# Nanobody replacements at the surface of an SLH domain-containing protein

The starting design is a nanobody (VHH) that sits across a loop and neighbouring helices of its target, an SLH domain-containing protein from Bacillota. All structures are modelled, and all effects on binding are predicted from them, not measured.

Target: MTRLEIAKLLAYIANEMGMNISEFEIVNYNDIEQVAENEKPYIYIAADKGFIKGDGLNFKPFDYCTYQEAYIILYRFYNSL

Starting design: QVQLQESGGGLVQAGGSLRLSCAASGSIFRNNPMGWYRQAPGKEREFVAAISSRGRTRYADSVKGRFTISRDNAKNTVYLQMNSLKPEDTAVYYCAVLFFVGEVQYYWGQGTQVTVSS

Numbering is sequential along each chain, not by an antibody scheme. The binder's CDR1 and CDR2 follow the target loop from S22 to N28, with CDR2 gathered around target E25. CDR3 rests against a largely nonpolar patch that includes target A11, I21, P41 and Y42, while framework residue F47 lies against target E37. Each candidate is compared with the parent sequence, the best design up to that point.

## 1. R56N and F100Y

In CDR2, R56 hydrogen-bonds to the backbone of target I26. In CDR3, F100 lies against target A11, N15, I21 and Y42, and its backbone bonds to target S22. Together the replacements are predicted to stabilize the complex, and both are carried forward. All these contacts persist, and the hydroxyl of Y100 adds a hydrogen bond to the backbone of target Y12. That bond may explain the gain, although N56 could also contribute.

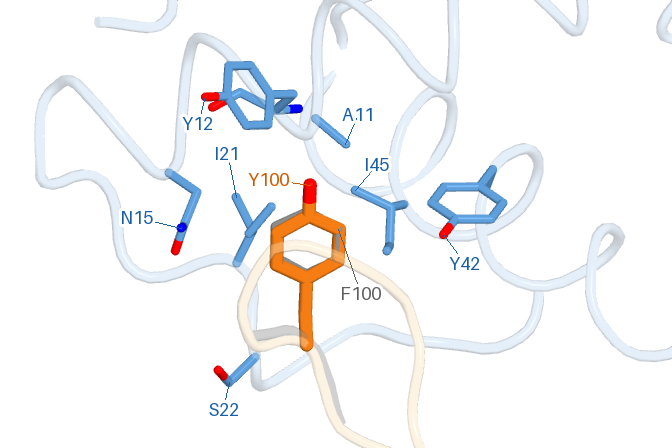
F100Y among target A11, Y12, N15, I21 and Y42, with the old side chain gray, the new one orange and target residues blue. Each close-up shows one of several predicted models, with close polar atoms joined by dashes; the discussion ignores those that don't recur across predictions.

## 2. Y100K

Lysine replaces binder Y100, which fills the nonpolar patch and bonds to target Y12. This is predicted to be very harmful. No reliable pose emerges, but a flexible, charged chain probably suits the patch much less than a ring does.

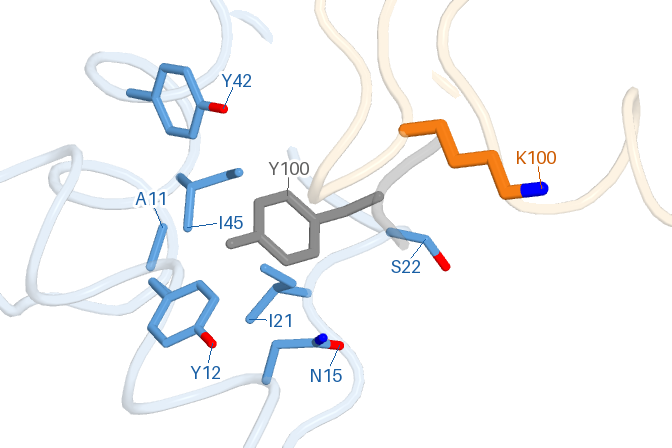
Y100K beside target A11, Y12, I21 and Y42.

## 3. I51F and Y100R

I51 in CDR2 only grazes target I26, whereas binder Y100 is surrounded by target A11, N15, I21 and Y42. The pair is predicted to destabilize the complex greatly. The candidate cannot be placed with confidence. Arginine may share lysine's difficulty, though its effect is not separated from that of F51.

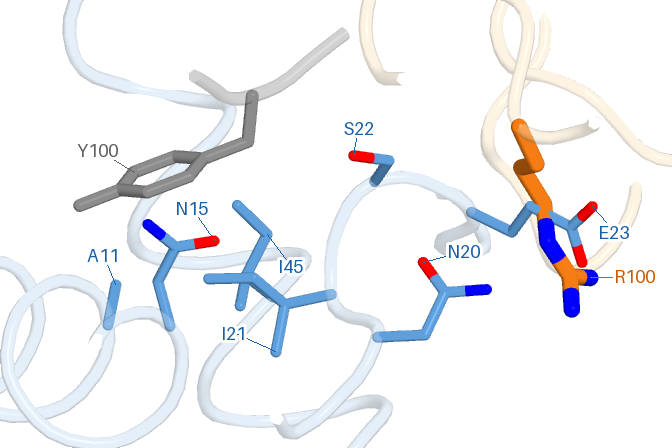
Y100R laid onto the parent's pose, near target A11, N15, I21 and S22.

## 4. Y100M

Methionine takes the place of the binder tyrosine that contacts target I21 and Y42 and bonds to target Y12. The replacement is predicted to be harmful, though less so than lysine. Its contacts are uncertain. A nonpolar chain may partly suit the patch while lacking the ring's broad face.

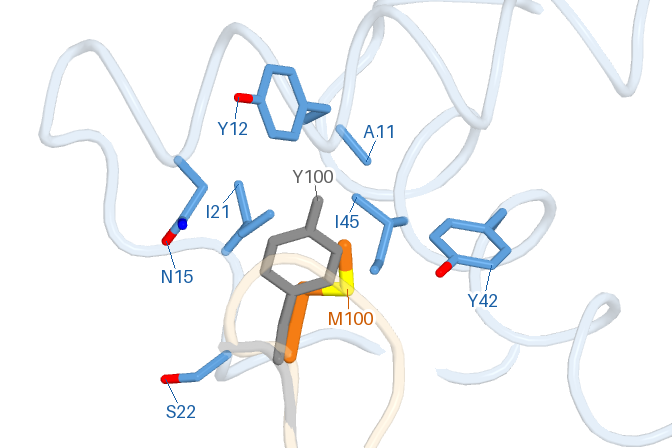
Y100M with target Y12, N15, I21 and Y42.

## 5. N31Y and N56Q

N31 in CDR1 rests against target E23, and binder N56 bonds to the backbone of target I26. Changing both is predicted to destabilize the complex. No dependable pose is available to explain why. Both side chains grow, so either might fit poorly along the target loop.

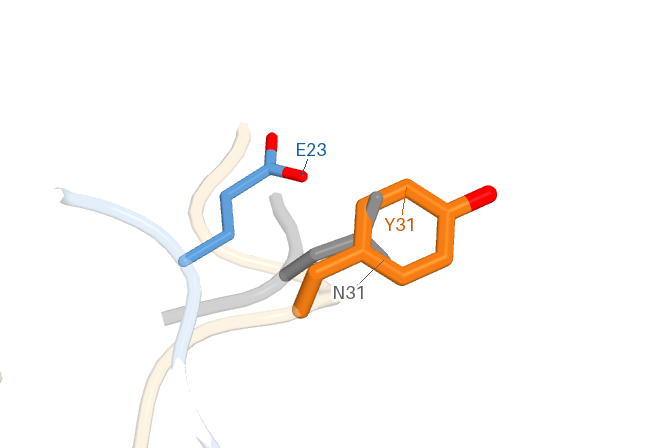
N31Y next to target E23.

## 6. G102E and V104I

In CDR3, G102 brushes target Y12 and N15, while V104 lies against target P41 and Y42 and makes a backbone hydrogen bond to the latter. These replacements are predicted to be helpful, and both enter the parent sequence. The new residues keep the same partners, so the contacts do not explain the gain. Isoleucine may fill the nonpolar surface better, but neither change is tested alone.

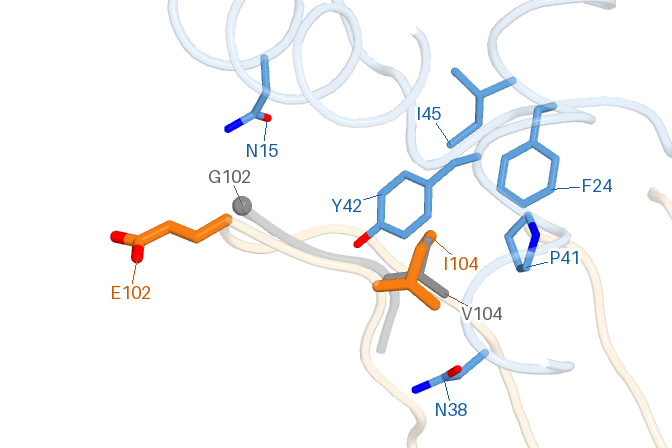
V104I and G102E with target N15, F24, P41 and Y42.

## 7. Y100Q

Glutamine replaces binder Y100, whose ring meets target A11, N15, I21 and Y42. Strong destabilization of the complex is predicted. The binding geometry is unresolved, but the result suggests that a hydrogen-bonding group cannot stand in for aromatic packing here.

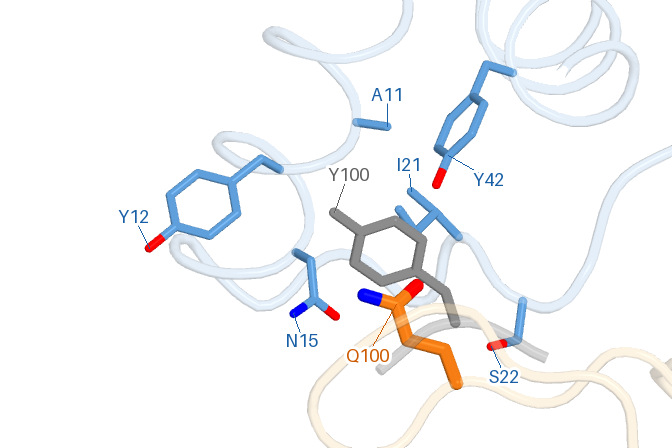
Y100Q overlaid on the parent's pose, with target A11, Y12, I21 and Y42.

## 8. S53V and I104L

Binder S53 hydrogen-bonds to target E25, and binder I104 sits against target P41 and Y42. The combination is predicted to be very harmful, and it yields no trustworthy pose. Valine lacks serine's hydroxyl, and leucine branches at a different carbon from isoleucine. Either lost bonding or altered fit could be responsible.

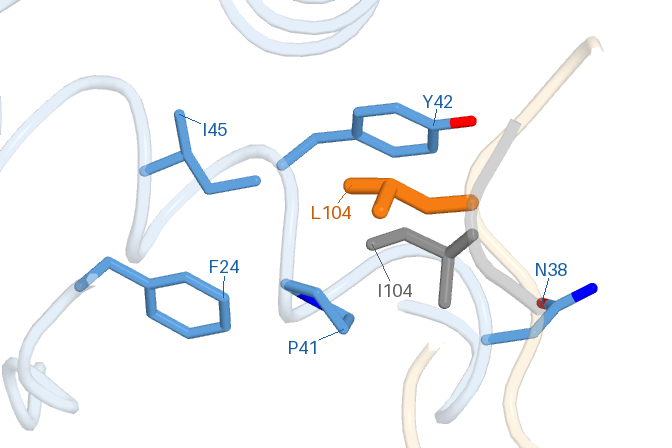
I104L near target F24, P41 and Y42.

## 9. N32R and Y100F

In the parent sequence, N32 of CDR1 touches target S22, and Y100 bonds to target Y12 from within the nonpolar patch. This candidate is predicted to destabilize the complex severely. Its pose is uncertain. Phenylalanine cannot make the hydroxyl bond, but it occupies this site in the starting design, so the bulky R32 may account for much of the loss.

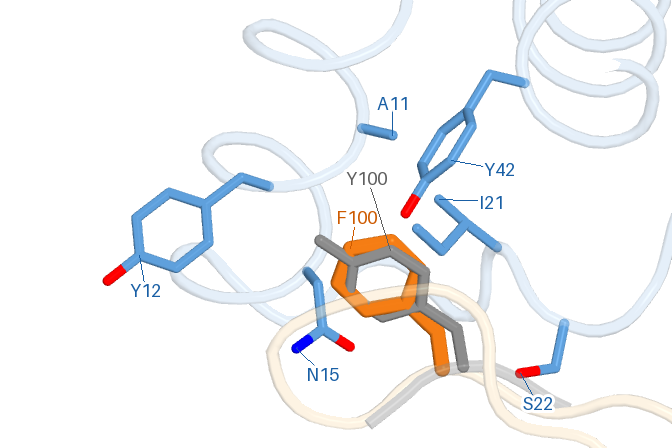
Y100F with target Y12, I21, S22 and Y42.

## 10. Y100D

Aspartate replaces the binder ring that lies between target A11, N15, I21 and Y42. The change is predicted to be very harmful. Although no clear pose results, a short, charged side chain probably leaves the patch unfilled and is costly to remove from water.

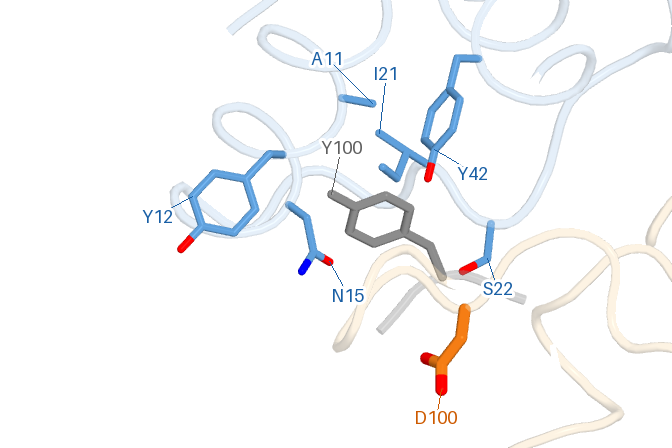
Y100D among target A11, N15, I21 and Y42.

## 11. S52L and N56H

Binder S52 nestles against target E25 and I26 and hydrogen-bonds to E25. Binder N56 now bonds to both target E25 and the I26 backbone. Replacing the two is predicted to destabilize the complex greatly. The new contacts cannot be assigned, but larger side chains plausibly disrupt this compact polar network.

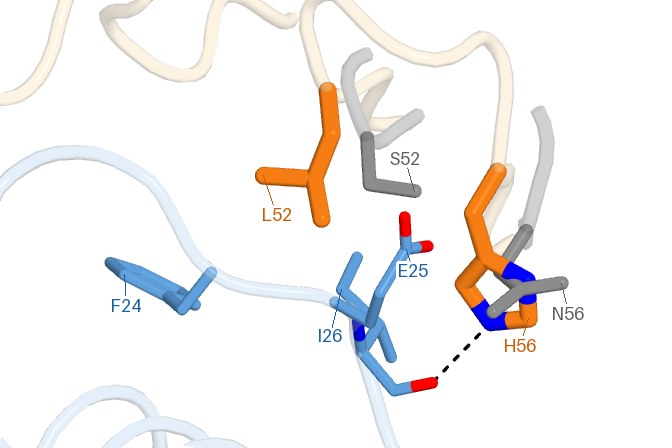
S52L and N56H beside target F24, E25 and I26.

## 12. S52D and Y106F

Binder S52 donates a hydrogen bond to target E25, while Y106 in CDR3 only skims target E37 and N38. The pair is predicted to be harmful. D52 stays against the loop and bonds to the backbone of target I26, but it puts a negative charge beside target E25, which loses its bonds to binder positions 52 and 56. F106 makes no lasting contact. Charge repulsion is a likely cause, although a cost from F106 cannot be excluded.

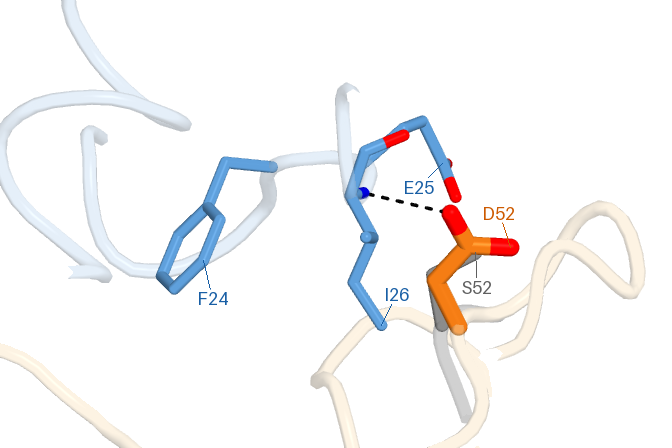
S52D with target F24, E25 and I26.

## 13. Y100R

Arginine, this time as the only change, replaces the binder tyrosine that covers the nonpolar patch and bonds to target Y12. It is predicted to destabilize the complex strongly, and again the pose is unreliable. Arginine is thus damaging without the I51F of candidate 3, probably because the patch accommodates a long, charged chain poorly.

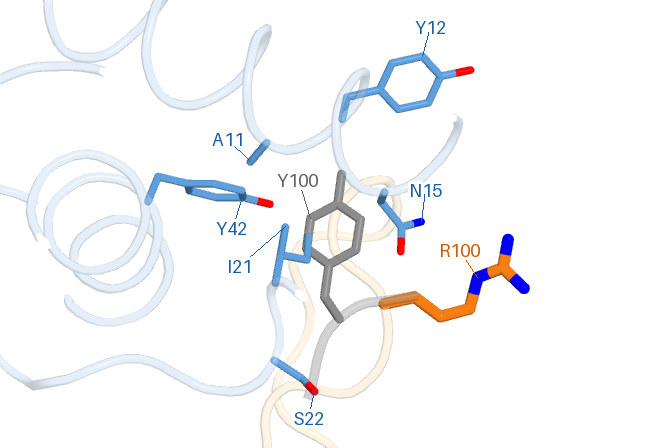
Y100R among target A11, Y12, I21 and Y42.

## 14. S52L and I104L

Binder S52 bonds to target E25, and binder I104 rests on target P41 and Y42. Leucine at both positions is predicted to be very harmful. No settled pose is found. Each replacement also appears in an earlier unfavorable pair, which casts suspicion on both without isolating either.

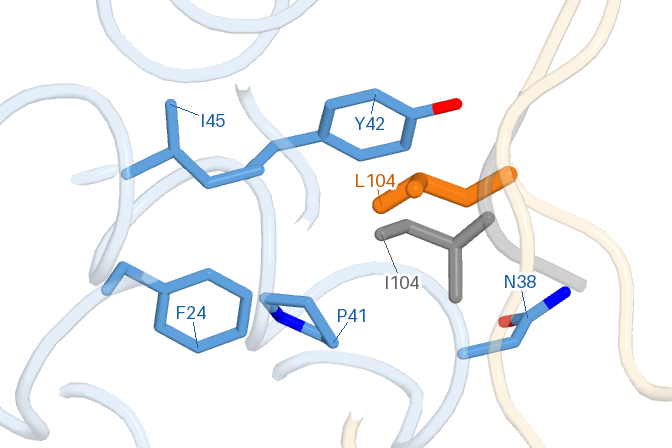
I104L beside target P41, Y42 and I45.

## 15. S53G and F99D

Binder S53 hydrogen-bonds to target E25, while F99 in CDR3 makes only glancing contact with target S22. The prediction is a much less stable complex, with no well-defined pose. Glycine removes a hydroxyl and adds flexibility, and aspartate might disturb the shape of CDR3. Their shares of the loss are unknown.

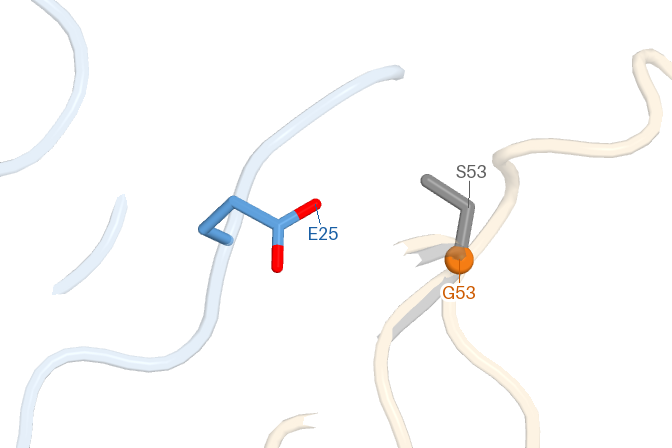
S53G placed on the parent's pose, next to target E25.

## 16. R58S

R58 in CDR2 forms a salt bridge with target E37 and a hydrogen bond with target Y44, and lies near the positive charge of target K40. Serine is predicted to stabilize the complex greatly, and it is kept.

S58 gives up those interactions and rests against target I26. Binder S52 gains a hydrogen bond to the I26 backbone, the backbone of binder S53 gains one to target E25, and binder N56 now also packs against I26. Binder N31 loses a hydrogen bond to target E23. Removing a long side chain and its repulsion from K40 probably lets CDR2 settle more closely on the loop.

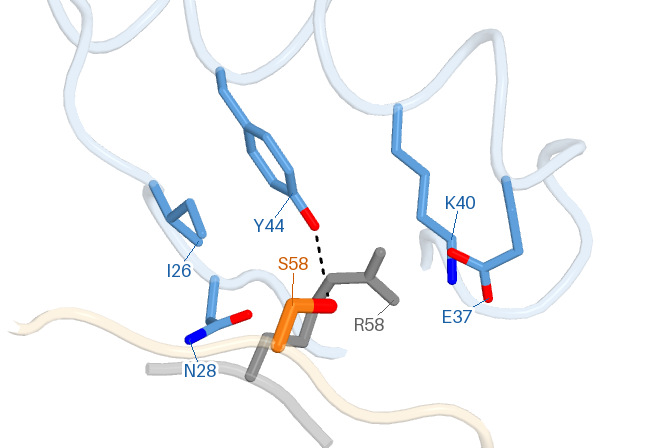
R58S with target I26, N28, E37, K40 and Y44.

## The resulting design and what the target favors

Candidate 16 is the best design, carrying R56N, R58S, F100Y, G102E and V104I. Its interface is modelled with confidence, and its complex is predicted to be far more stable than that of the starting design.

Final design: QVQLQESGGGLVQAGGSLRLSCAASGSIFRNNPMGWYRQAPGKEREFVAAISSRGNTSYADSVKGRFTISRDNAKNTVYLQMNSLKPEDTAVYYCAVLFYVEEIQYYWGQGTQVTVSS

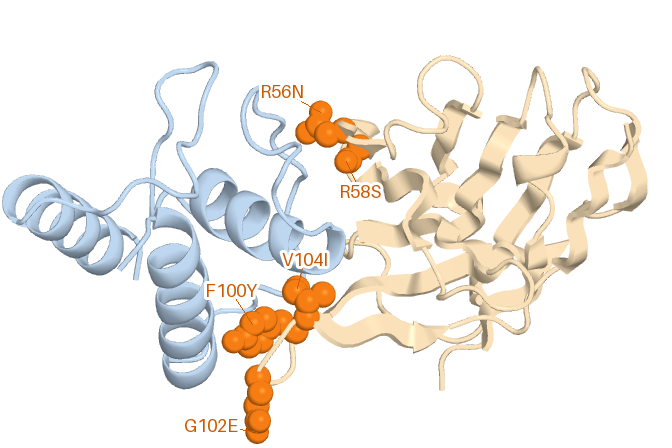
The whole final complex, with the target pale blue, the binder pale orange and side chains that differ from the start as orange spheres.

On the target's nonpolar patch, the predictions favor an aromatic residue at binder position 100, with tyrosine also reaching the backbone of target Y12. Methionine there is disfavored, and lysine, arginine, glutamine and aspartate much more so. At binder position 104, a β-branched isoleucine or valine fits against target P41 and Y42, whereas leucine appears only in unfavorable pairs.

Along the target loop, the predictions favor small, neutral, polar side chains. Binder S52, S53 and N56 hydrogen-bond to target E25 and the I26 backbone, and serine is preferred to arginine at position 58 even at the cost of a salt bridge. Paired replacements suggest, less firmly, avoiding extra bulk at binder positions 52 and 56, loss of the hydroxyl at 53, and a negative charge beside target E25.